Designing a minibinder for an archaeal histone-fold protein

Our target is an archaeal protein with a transcription factor CBF/NF-Y/archaeal histone domain, and the sequence here may be just one domain of it. The site is a broad one, spanning several helices and the adjoining loops.

Here is the target: MPDKKILSLSAMEKLMKAAGAYRVSEESKEALRDVLEDIGEKLSKEAIELSRHANRRTIKAKDIKLASKER

And here is our starting design, a 91-residue minibinder with four helices: SAKLAEAIARLMGLPTLLPIHTIAKRNGFDVDPDEFDEIADILADHLMKLGKKMPHSAMGLVFQAAENNEDDPDEEEIKAMEEEILAQVNQ

Backbone model:
Amino acid sequence: MPDKKILSLSAMEKLMKAAGAYRVSEESKEALRDVLEDIGEKLSKEAIELSRHANRRTIKAKDIKLASKER
Amino acid sequence: SAKLAEAIARLMGLPTLLPIHTIAKRNGFDVDPDEFDEIADILADHLMKLGKKMPHSAMGLVFQAAENNEDDPDEEEIKAMEEEILAQVNQ
């Protein structure tokens, strides 16, 4: 379902155009958004567990860094 | 250029904070706002590494386009985009 819309397609288009002039289809914008949201979801879930293990309710940069290494 | 690829990595890392923050809030956690810049740098490095491992993914293709582009980043536009995204994350 395409309603996991935290990141905007407009932002994806701007990123793609800033990287270089190439064809920016609706499909390519959705694909980039989906990849970034999937990465964000995975890191968030792992960072939550790391914070919880440390008796915190606040995610710190070190939680994200460790989560990215465990991937 | 490598310069442009690094700028694009930051522009991807910063908005990736948005789903992280949103999912954390749904689970009763928040993200330390004092560390947003450091987190964005960590994400930028992570995304560049993943893009190299997945060169045919949408993200990998964007990094390849940036590396092949001879232009340097438009720093004013990049800064404006970063500020806009940070404002959304801080909501």
């Amino acid at each position: 379902m395409p309603d996991k819309k935290i990141l905007s397609l407009s932002a994806m288009e701007k990123l793609m155009k800033a990287a270089g002039a190439y064809r920016v289809s609706e499909e390519s914008k959705e694909a980039l958004r989906d990849v970034l949201e999937d990465i964000g979801e995975k890191l968030s879930k792992e960072a939550i567990e790391l914070s919880r293990h440390a008796n915190r309710r606040t995610i710190k940069a070190k939680d994200i860094k460790l989560a990215s290494k465990e991937r | 250029s490598a310069k442009l690829a690094e700028a694009i990595a930051r522009l991807m890392g910063l908005p990736t904070l948005l789903p992280i923050h949103t999912i954390a809030k749904r689970n009763g956690f928040d993200v330390d706002p004092d560390e947003f810049d450091e987190i964005a740098d960590i994400l930028a490095d992570h995304l560049m590494k993943l893009g190299k491992k997945m060169p045919h993914s949408a993200m990998g293709l964007v990094f390849q386009a940036a590396e092949n582009n001879e232009d340097d980043p438009d720093e004013e536009e990049i800064k404006a985009m970063e500020e806009e995204i940070l404002a959304q994350v801080n909501q």

Keep in mind that every structure and outcome here comes from computation, with nothing measured. Each variant is built on the current lead, the best design so far, and compared with it.

1. We begin with p.Leu4Val/p.Thr16Lys/p.Asn27Ile/p.Gly28Gln, and this variant is predicted to be a far worse binder than the starting design. Originally, the binder's Leu4 touches target Ala19, Thr16 grazes target Leu36 and Gly40, Asn27 meets target Ile48, and the Gly28 backbone hydrogen-bonds to target Arg57. Afterwards, the binder cannot be placed reliably. A buried lysine or the loss of a flexible loop glycine might be responsible, but we cannot separate the replacements.

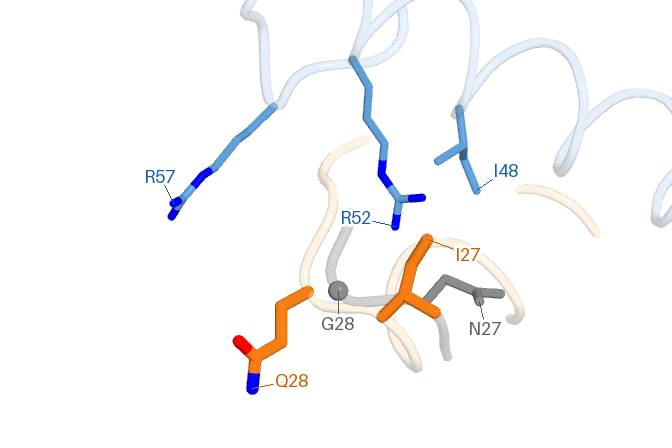
Here are p.Asn27Ile/p.Gly28Gln, with old side chains in gray, new ones in orange, and target Ile48, Arg52 and Arg57 in blue. Each close-up shows one of several predicted models, with close polar atoms joined by dashes; the description keeps to bonds found in a majority of the models.

2. With p.Leu11Ile/p.Ile20Leu/p.Glu35Trp/p.Ile42Met, the binder is expected to bind far less tightly. Binder position 11 keeps target Leu15, but position 20 loses target Gly40 and its backbone hydrogen bond to target Ser44. In the binder's second helix, Trp35 gives up target Lys60, and Met42 gives up target Ala61. Most of these replacements preserve hydrophobic character, so shape may matter, although the tryptophan also removes a charge.

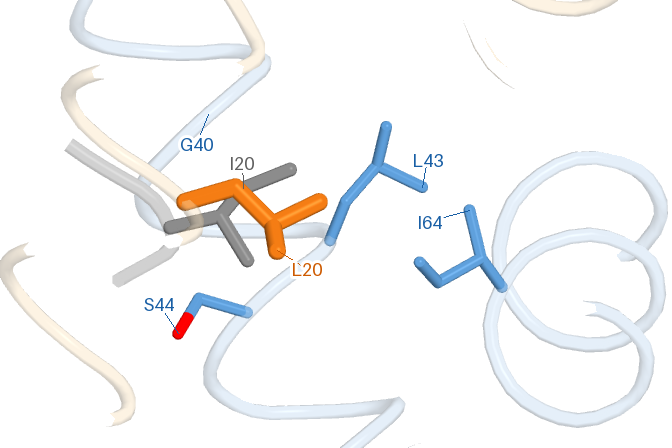
We see p.Ile20Leu beside target Gly40, Leu43, Ser44 and Ile64.

3. Predicted binding with p.Ala58Glu holds. In the binder's third helix, Ala58 rests against target Ala31 and Leu32. The longer glutamate keeps both and reaches target Met16 and Ser28 as well. Perhaps the cost of putting a charge near hydrophobic residues offsets the extra contact. We keep the alanine.

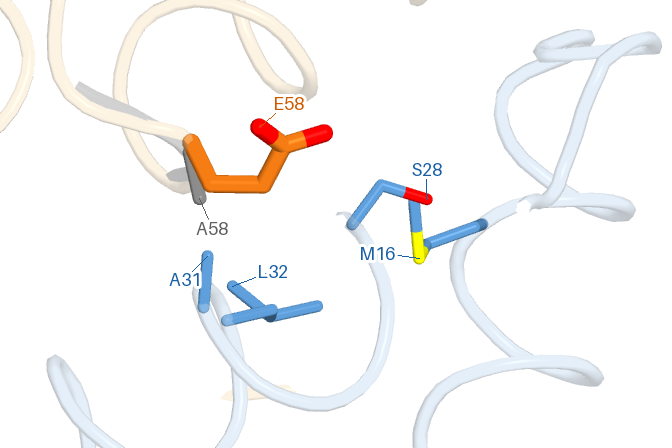
This is p.Ala58Glu near target Met16, Ser28, Ala31 and Leu32.

4. We assess p.Phe29Tyr/p.Glu35Asp/p.Ala65Ile/p.Met81Ile, and the modelled binder performs like the current lead. The ring at binder loop position 29 trades target Arg52 for Ile59. Binder Asp35 loses target Lys60 but still hydrogen-bonds to the backbone of target Ala61. Binder Ile65 covers target Ala19, Gly20 and Ala21, where alanine only skimmed Ala19, and binder Ile81 keeps target Lys14. With no net gain, the set is left behind.

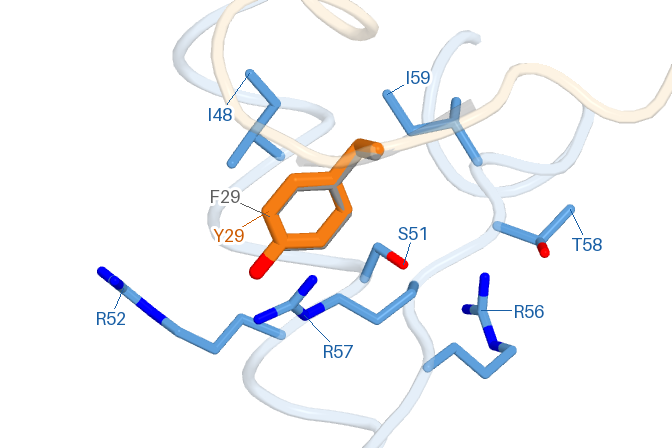
Here p.Phe29Tyr appears with target Ile48, Ser51, Arg52, Arg57 and Ile59.

5. The p.Ile20Val/p.Ile23Thr/p.Ile39Val/p.Leu43Glu variant is predicted to bind far less avidly than the current lead. Binder positions 20 and 43 both lose target Ile64, and position 23 loses target Glu41, while position 39 keeps its partners. Binder Asp32 also loses its backbone hydrogen bond to target Ile59 and its salt bridge to target Lys60. Trimming hydrophobic side chains while adding a charge among them plausibly unsettles this whole region.

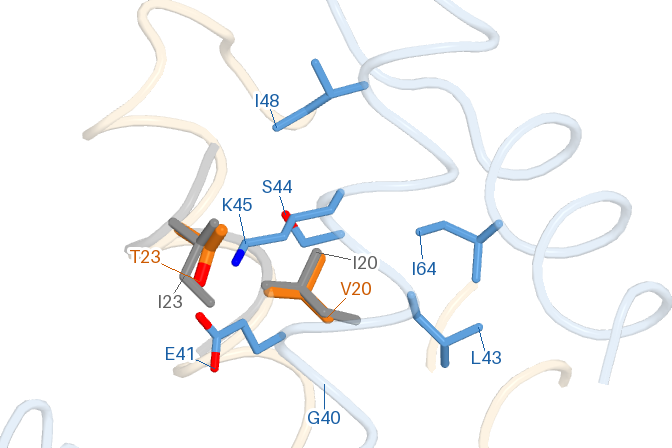
We see p.Ile20Val/p.Ile23Thr with target Gly40, Glu41, Ser44 and Ile64.

6. The p.Asn27Met variant is computed to be about as good a binder as the current lead. At the end of the binder's first helix, asparagine and methionine both lie against target Ile48. A more hydrophobic side chain sounds like a better match for isoleucine, but it finds no new partner.

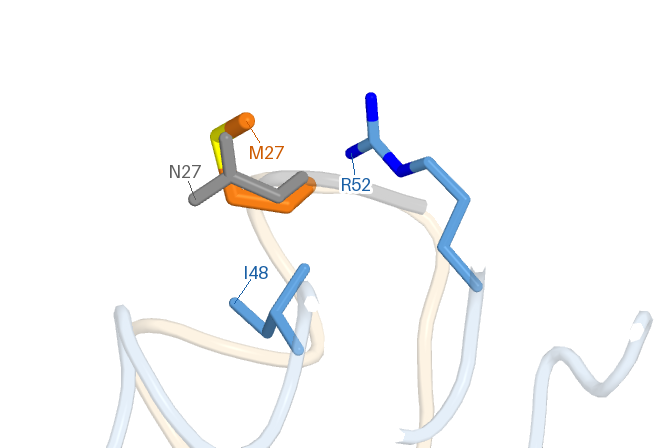
This is p.Asn27Met beside target Ile48 and Arg52.

7. With p.Met12Leu/p.Val31Ser/p.Glu38Phe/p.Leu43Gly, we expect far weaker binding. In the current lead, binder Met12 contacts target Leu15 and Leu36, while binder Val31 brushes target Thr58 and Ile59. Binder Glu38 and Leu43 meet target Ala61 and Ile64, respectively. The variant yields no trustworthy arrangement of the complex. Glycine could both leave a cavity and weaken the binder's second helix, though it is not tested alone.

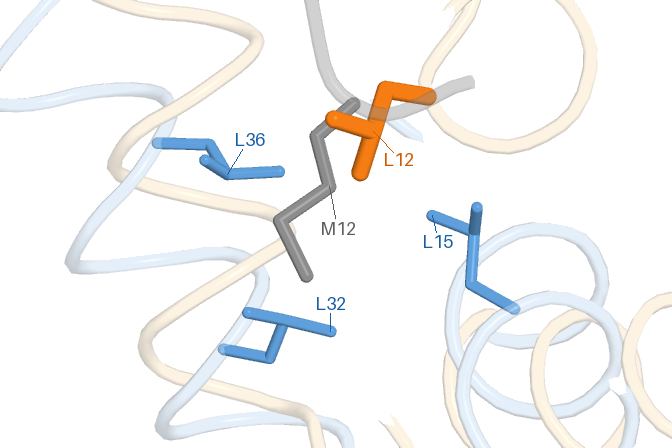
Here p.Met12Leu is shown near target Leu15, Leu32 and Leu36, with the variant laid onto the earlier design's pose.

8. Modelled binding with p.Leu47Trp worsens. In the binder's second helix, Leu47 sits against target Leu36 and Ile39. Tryptophan keeps these and adds target Val35, but binder Met59 loses its contact with target Ile39. The large ring may be crowding a patch that leucine already fits.

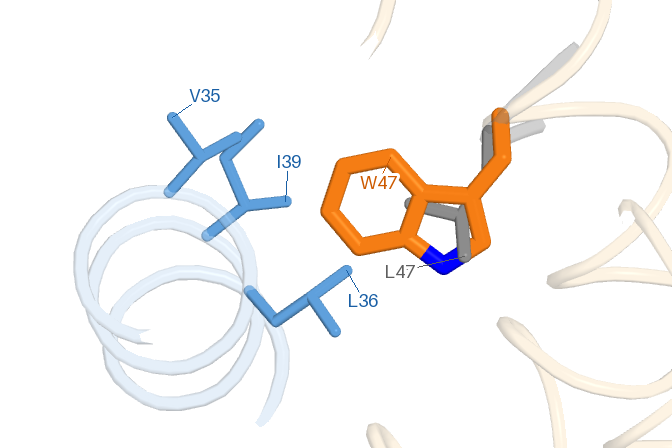
We see p.Leu47Trp against target Val35, Leu36 and Ile39.

9. We assess p.Met12Tyr/p.Thr16Tyr/p.Ile42Gln/p.Asn69Tyr, and the prediction falls far below the current lead. Binder Tyr16 gains packing and hydrogen bonds to the backbone of target Ile39 and Gly40. However, binder position 12 trades target Leu36 for Leu32, position 42 loses target Ile64, and position 69 loses its hydrogen bond to target Ala19. Binder Ile20 also parts from target Ser44. Together, the replacements seem to buy new contacts at the expense of the existing fit.

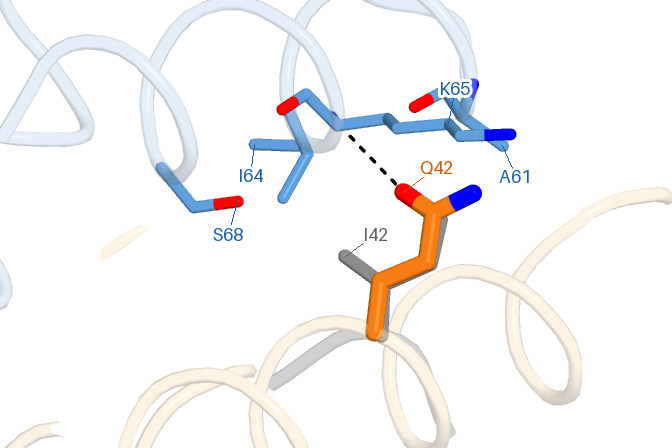
This is p.Ile42Gln among target Ala61, Ile64, Lys65 and Ser68.

10. The p.Asp30Asn variant is predicted to be as good a binder as the current lead. This binder loop residue pairs, backbone to backbone, with target Arg57 and Ile59. Asparagine preserves the pairing and adds packing and a hydrogen bond with target Thr58, to no evident benefit.

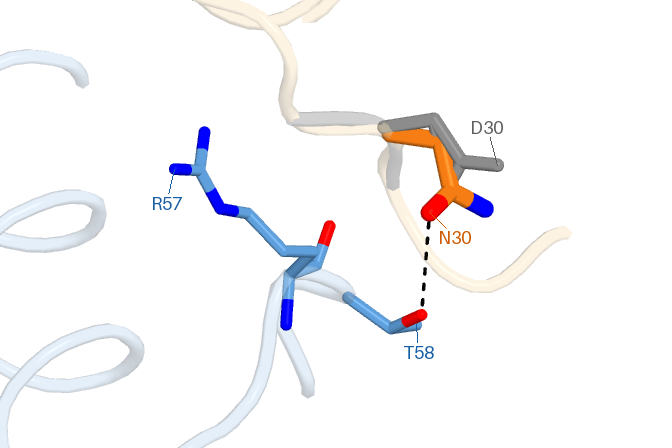
Here p.Asp30Asn lies beside target Arg57 and Thr58.

11. With p.Asp30Glu, the binder is expected to bind just as tightly. The side chain grows longer and keeps its charge, and the backbone bonds to target Arg57 and Ile59 persist. That suggests the main chain does the work here. Our current lead is still the starting design.

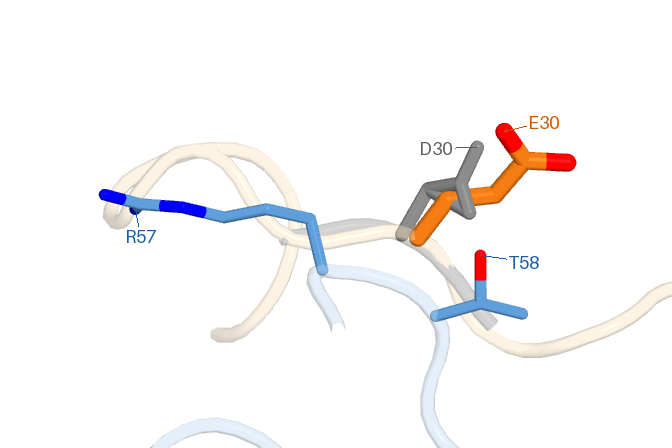
We see p.Asp30Glu with target Arg57 and Thr58.

12. Predicted binding with p.Pro15Tyr improves greatly. In the binder's first helix, Pro15 hardly reaches target Leu7, whereas tyrosine lies across target Leu7, Ala11, Met12 and Leu15. Binder Ile8 and Met81 also gain contacts, although binder Met12 loses target Leu36 and binder Ile20 loses its hydrogen bond to target Ser44. The ring probably fills an underused hydrophobic patch, and removing proline may help the helix too. This variant becomes the current lead.

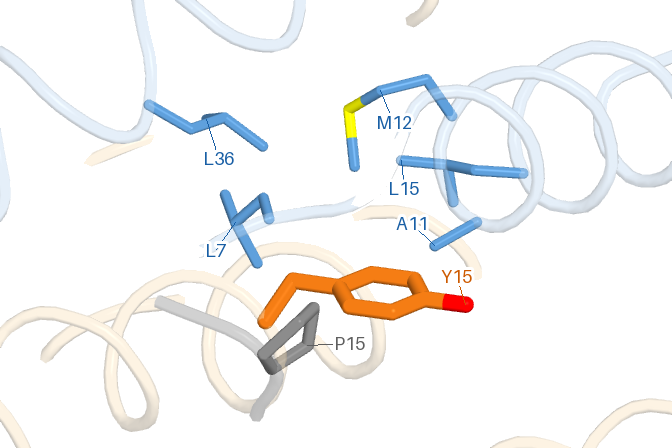
This is p.Pro15Tyr with target Leu7, Ala11, Met12, Leu15 and Leu36.

13. The p.Ile20Ser variant should, by prediction, bind less avidly than the current lead. From the binder's first helix, Ile20 spans target Gly40, Leu43, Ser44 and Ile64. Serine makes hydrogen bonds with target Gly40 and Ser44 but no longer reaches Leu43 or Ile64. Here position 20 changes alone, and the likely lesson is that these polar bonds cannot repay the lost hydrophobic packing.

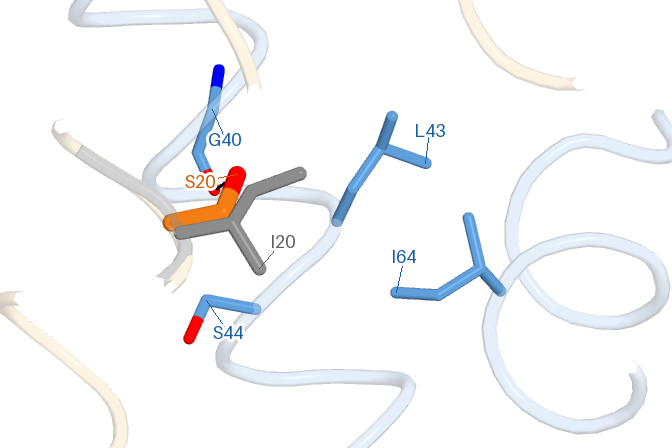
Here p.Ile20Ser faces target Gly40, Leu43, Ser44 and Ile64.

14. Now p.Ala58Glu returns, this time alongside binder Tyr15, and the variant is computed to be as good a binder as the current lead. Glutamate keeps target Ala31 and Leu32 and adds Ser28, while binder His46 picks up target Arg71. On both backgrounds, then, the extra reach brings no clear advantage.

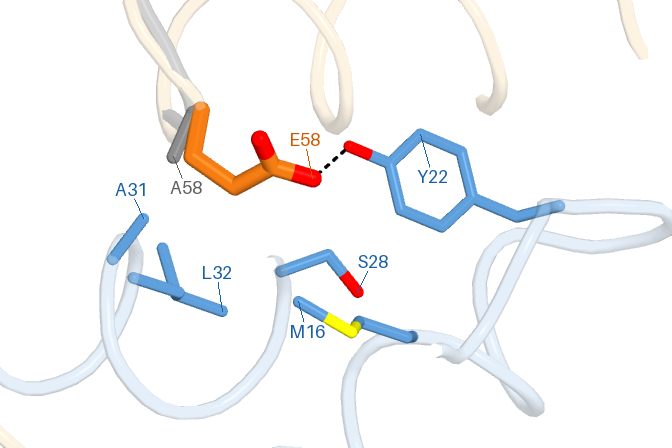
We see p.Ala58Glu near target Met16, Tyr22, Ser28, Ala31 and Leu32.

15. With p.Pro19Val/p.Phe29Tyr/p.Glu35Asp/p.Ala65Ile, the binder is expected to bind more tightly. In its first helix, Val19 keeps target Ile6 and Leu7 and adds Glu37 and Gly40. Binder position 65 moves from target Tyr22 to Ala19, Gly20 and Ala21, while binder Tyr29 and Asp35 shed target Arg52 and Lys60, respectively. It is tempting to credit valine, since the other replacements appear in variant 4 without a gain, but that variant also differs at binder positions 15 and 81. All four replacements go forward into the current lead.

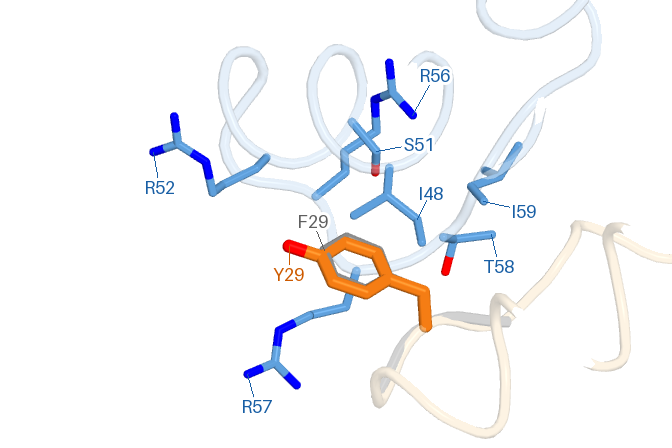
This is p.Phe29Tyr beside target Ile48, Ser51, Arg52 and Arg57.

16. Computed binding with p.Ile42Phe holds. In the binder's second helix, the ring keeps target Ile64 and Lys65 and exchanges Ala61 for Ser68. Binder Glu38 gains a salt bridge to target Lys65, but binder Leu43 loses target Ile64. These changes may simply cancel, and isoleucine stays.

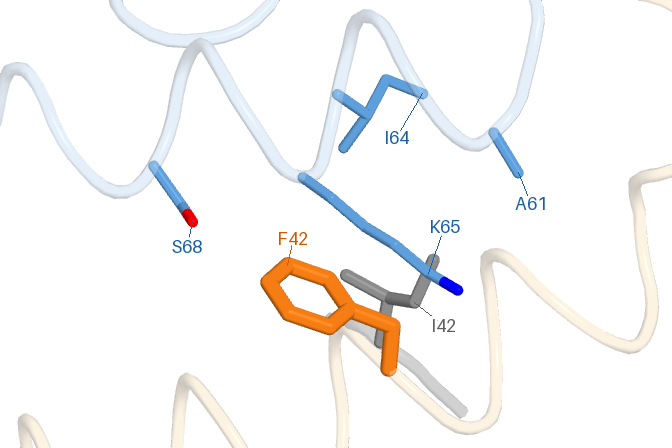
Here p.Ile42Phe sits among target Ala61, Ile64, Lys65 and Ser68.

17. We assess p.Ala7Lys/p.Val19Ile/p.Tyr29Phe/p.Lys79Glu, and the modelled binder performs like the current lead. Binder positions 7 and 79 have no lasting contact with the target, before or after. Binder Ile19 adds target Leu36, and binder Phe29 regains target Arg52. Meanwhile, binder Ile20 and Met81 lose target Leu43 and Ala18, respectively. In this combination, at least, the hydroxyl of binder Tyr29 looks dispensable.

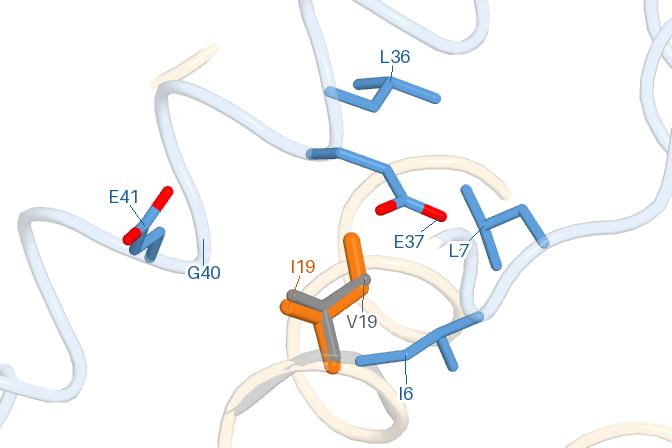
We see p.Val19Ile with target Ile6, Leu7, Leu36, Glu37 and Gly40.

18. The p.Asp30Phe variant is predicted to bind much as the current lead does. The ring leans on target Thr58, and the backbone bonds to target Arg57 and Ile59 survive, while binder Val62 loses target Leu32. Even an aromatic side chain is tolerated, which again points to the backbone.

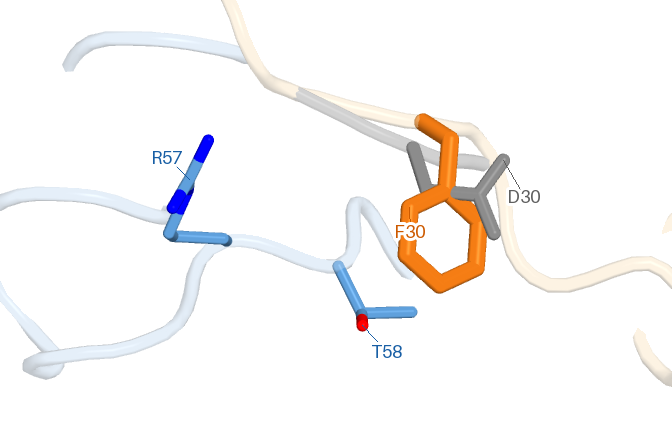
This is p.Asp30Phe next to target Arg57 and Thr58.

19. The p.Val19Thr variant is expected to be as good a binder as the current lead. Threonine keeps target Glu37 and Gly40 but releases Ile6 and Leu7, and binder Leu18 takes up the contact with target Leu7. Threonine's valine-like shape, together with that neighbour's help, may explain the tolerance. Valine stays.

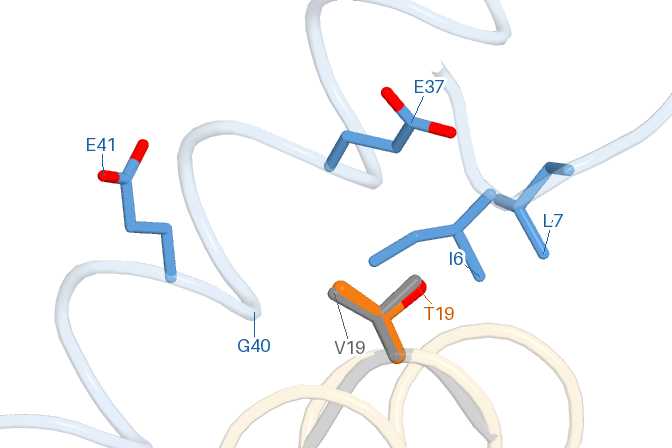
Here p.Val19Thr appears with target Ile6, Leu7, Glu37, Gly40 and Glu41.

So the best design overall is variant 15, which carries p.Pro15Tyr/p.Pro19Val/p.Phe29Tyr/p.Glu35Asp/p.Ala65Ile relative to the start. It is predicted to bind far better than the starting design, and its interface is modelled with confidence.

Here is its sequence: SAKLAEAIARLMGLYTLLVIHTIAKRNGYDVDPDDFDEIADILADHLMKLGKKMPHSAMGLVFQIAENNEDDPDEEEIKAMEEEILAQVNQ

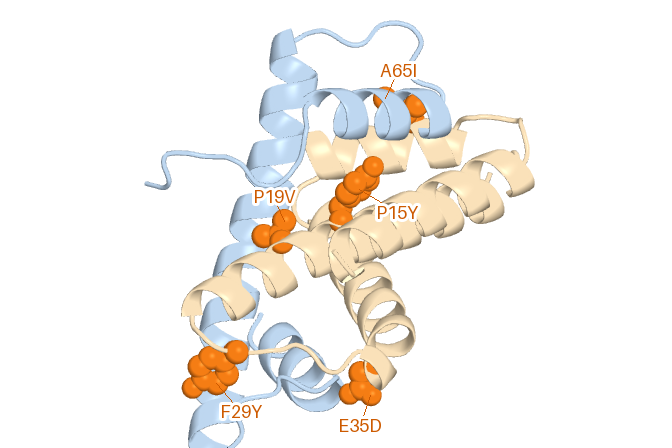
The whole final complex shows the target in pale blue and the binder in pale orange, with side chains that differ from the start as orange spheres.

What, then, does this target want from a binder? The predictions favor hydrophobic side chains that fit closely against its helices. The clearest cases are tyrosine at binder position 15, covering target Leu7, Ala11, Met12 and Leu15, and isoleucine at binder position 20, reaching target Leu43 and Ile64. They also favor keeping binder positions 39, 42 and 43 hydrophobic around target Ile64, though that evidence comes mostly from combined replacements, and leucine at binder position 47 against target Ile39.

In the binder's loop, the favored designs keep an aromatic ring at position 29 and backbone pairing from positions 30 and 32 to target Arg57 and Ile59, with considerable freedom in the side chain at 30. Binder Val19, Tyr29, Asp35 and Ile65 are favored as a group, and position 19 also accepts the similarly branched threonine or, in combination, isoleucine.

Finally, the predictions argue against serine at binder position 20 and tryptophan at 47, and they suggest caution with glutamate or glycine at 43. They do not reward added contacts as such, so favor side chains that cover open hydrophobic surface while leaving the surrounding fit largely intact.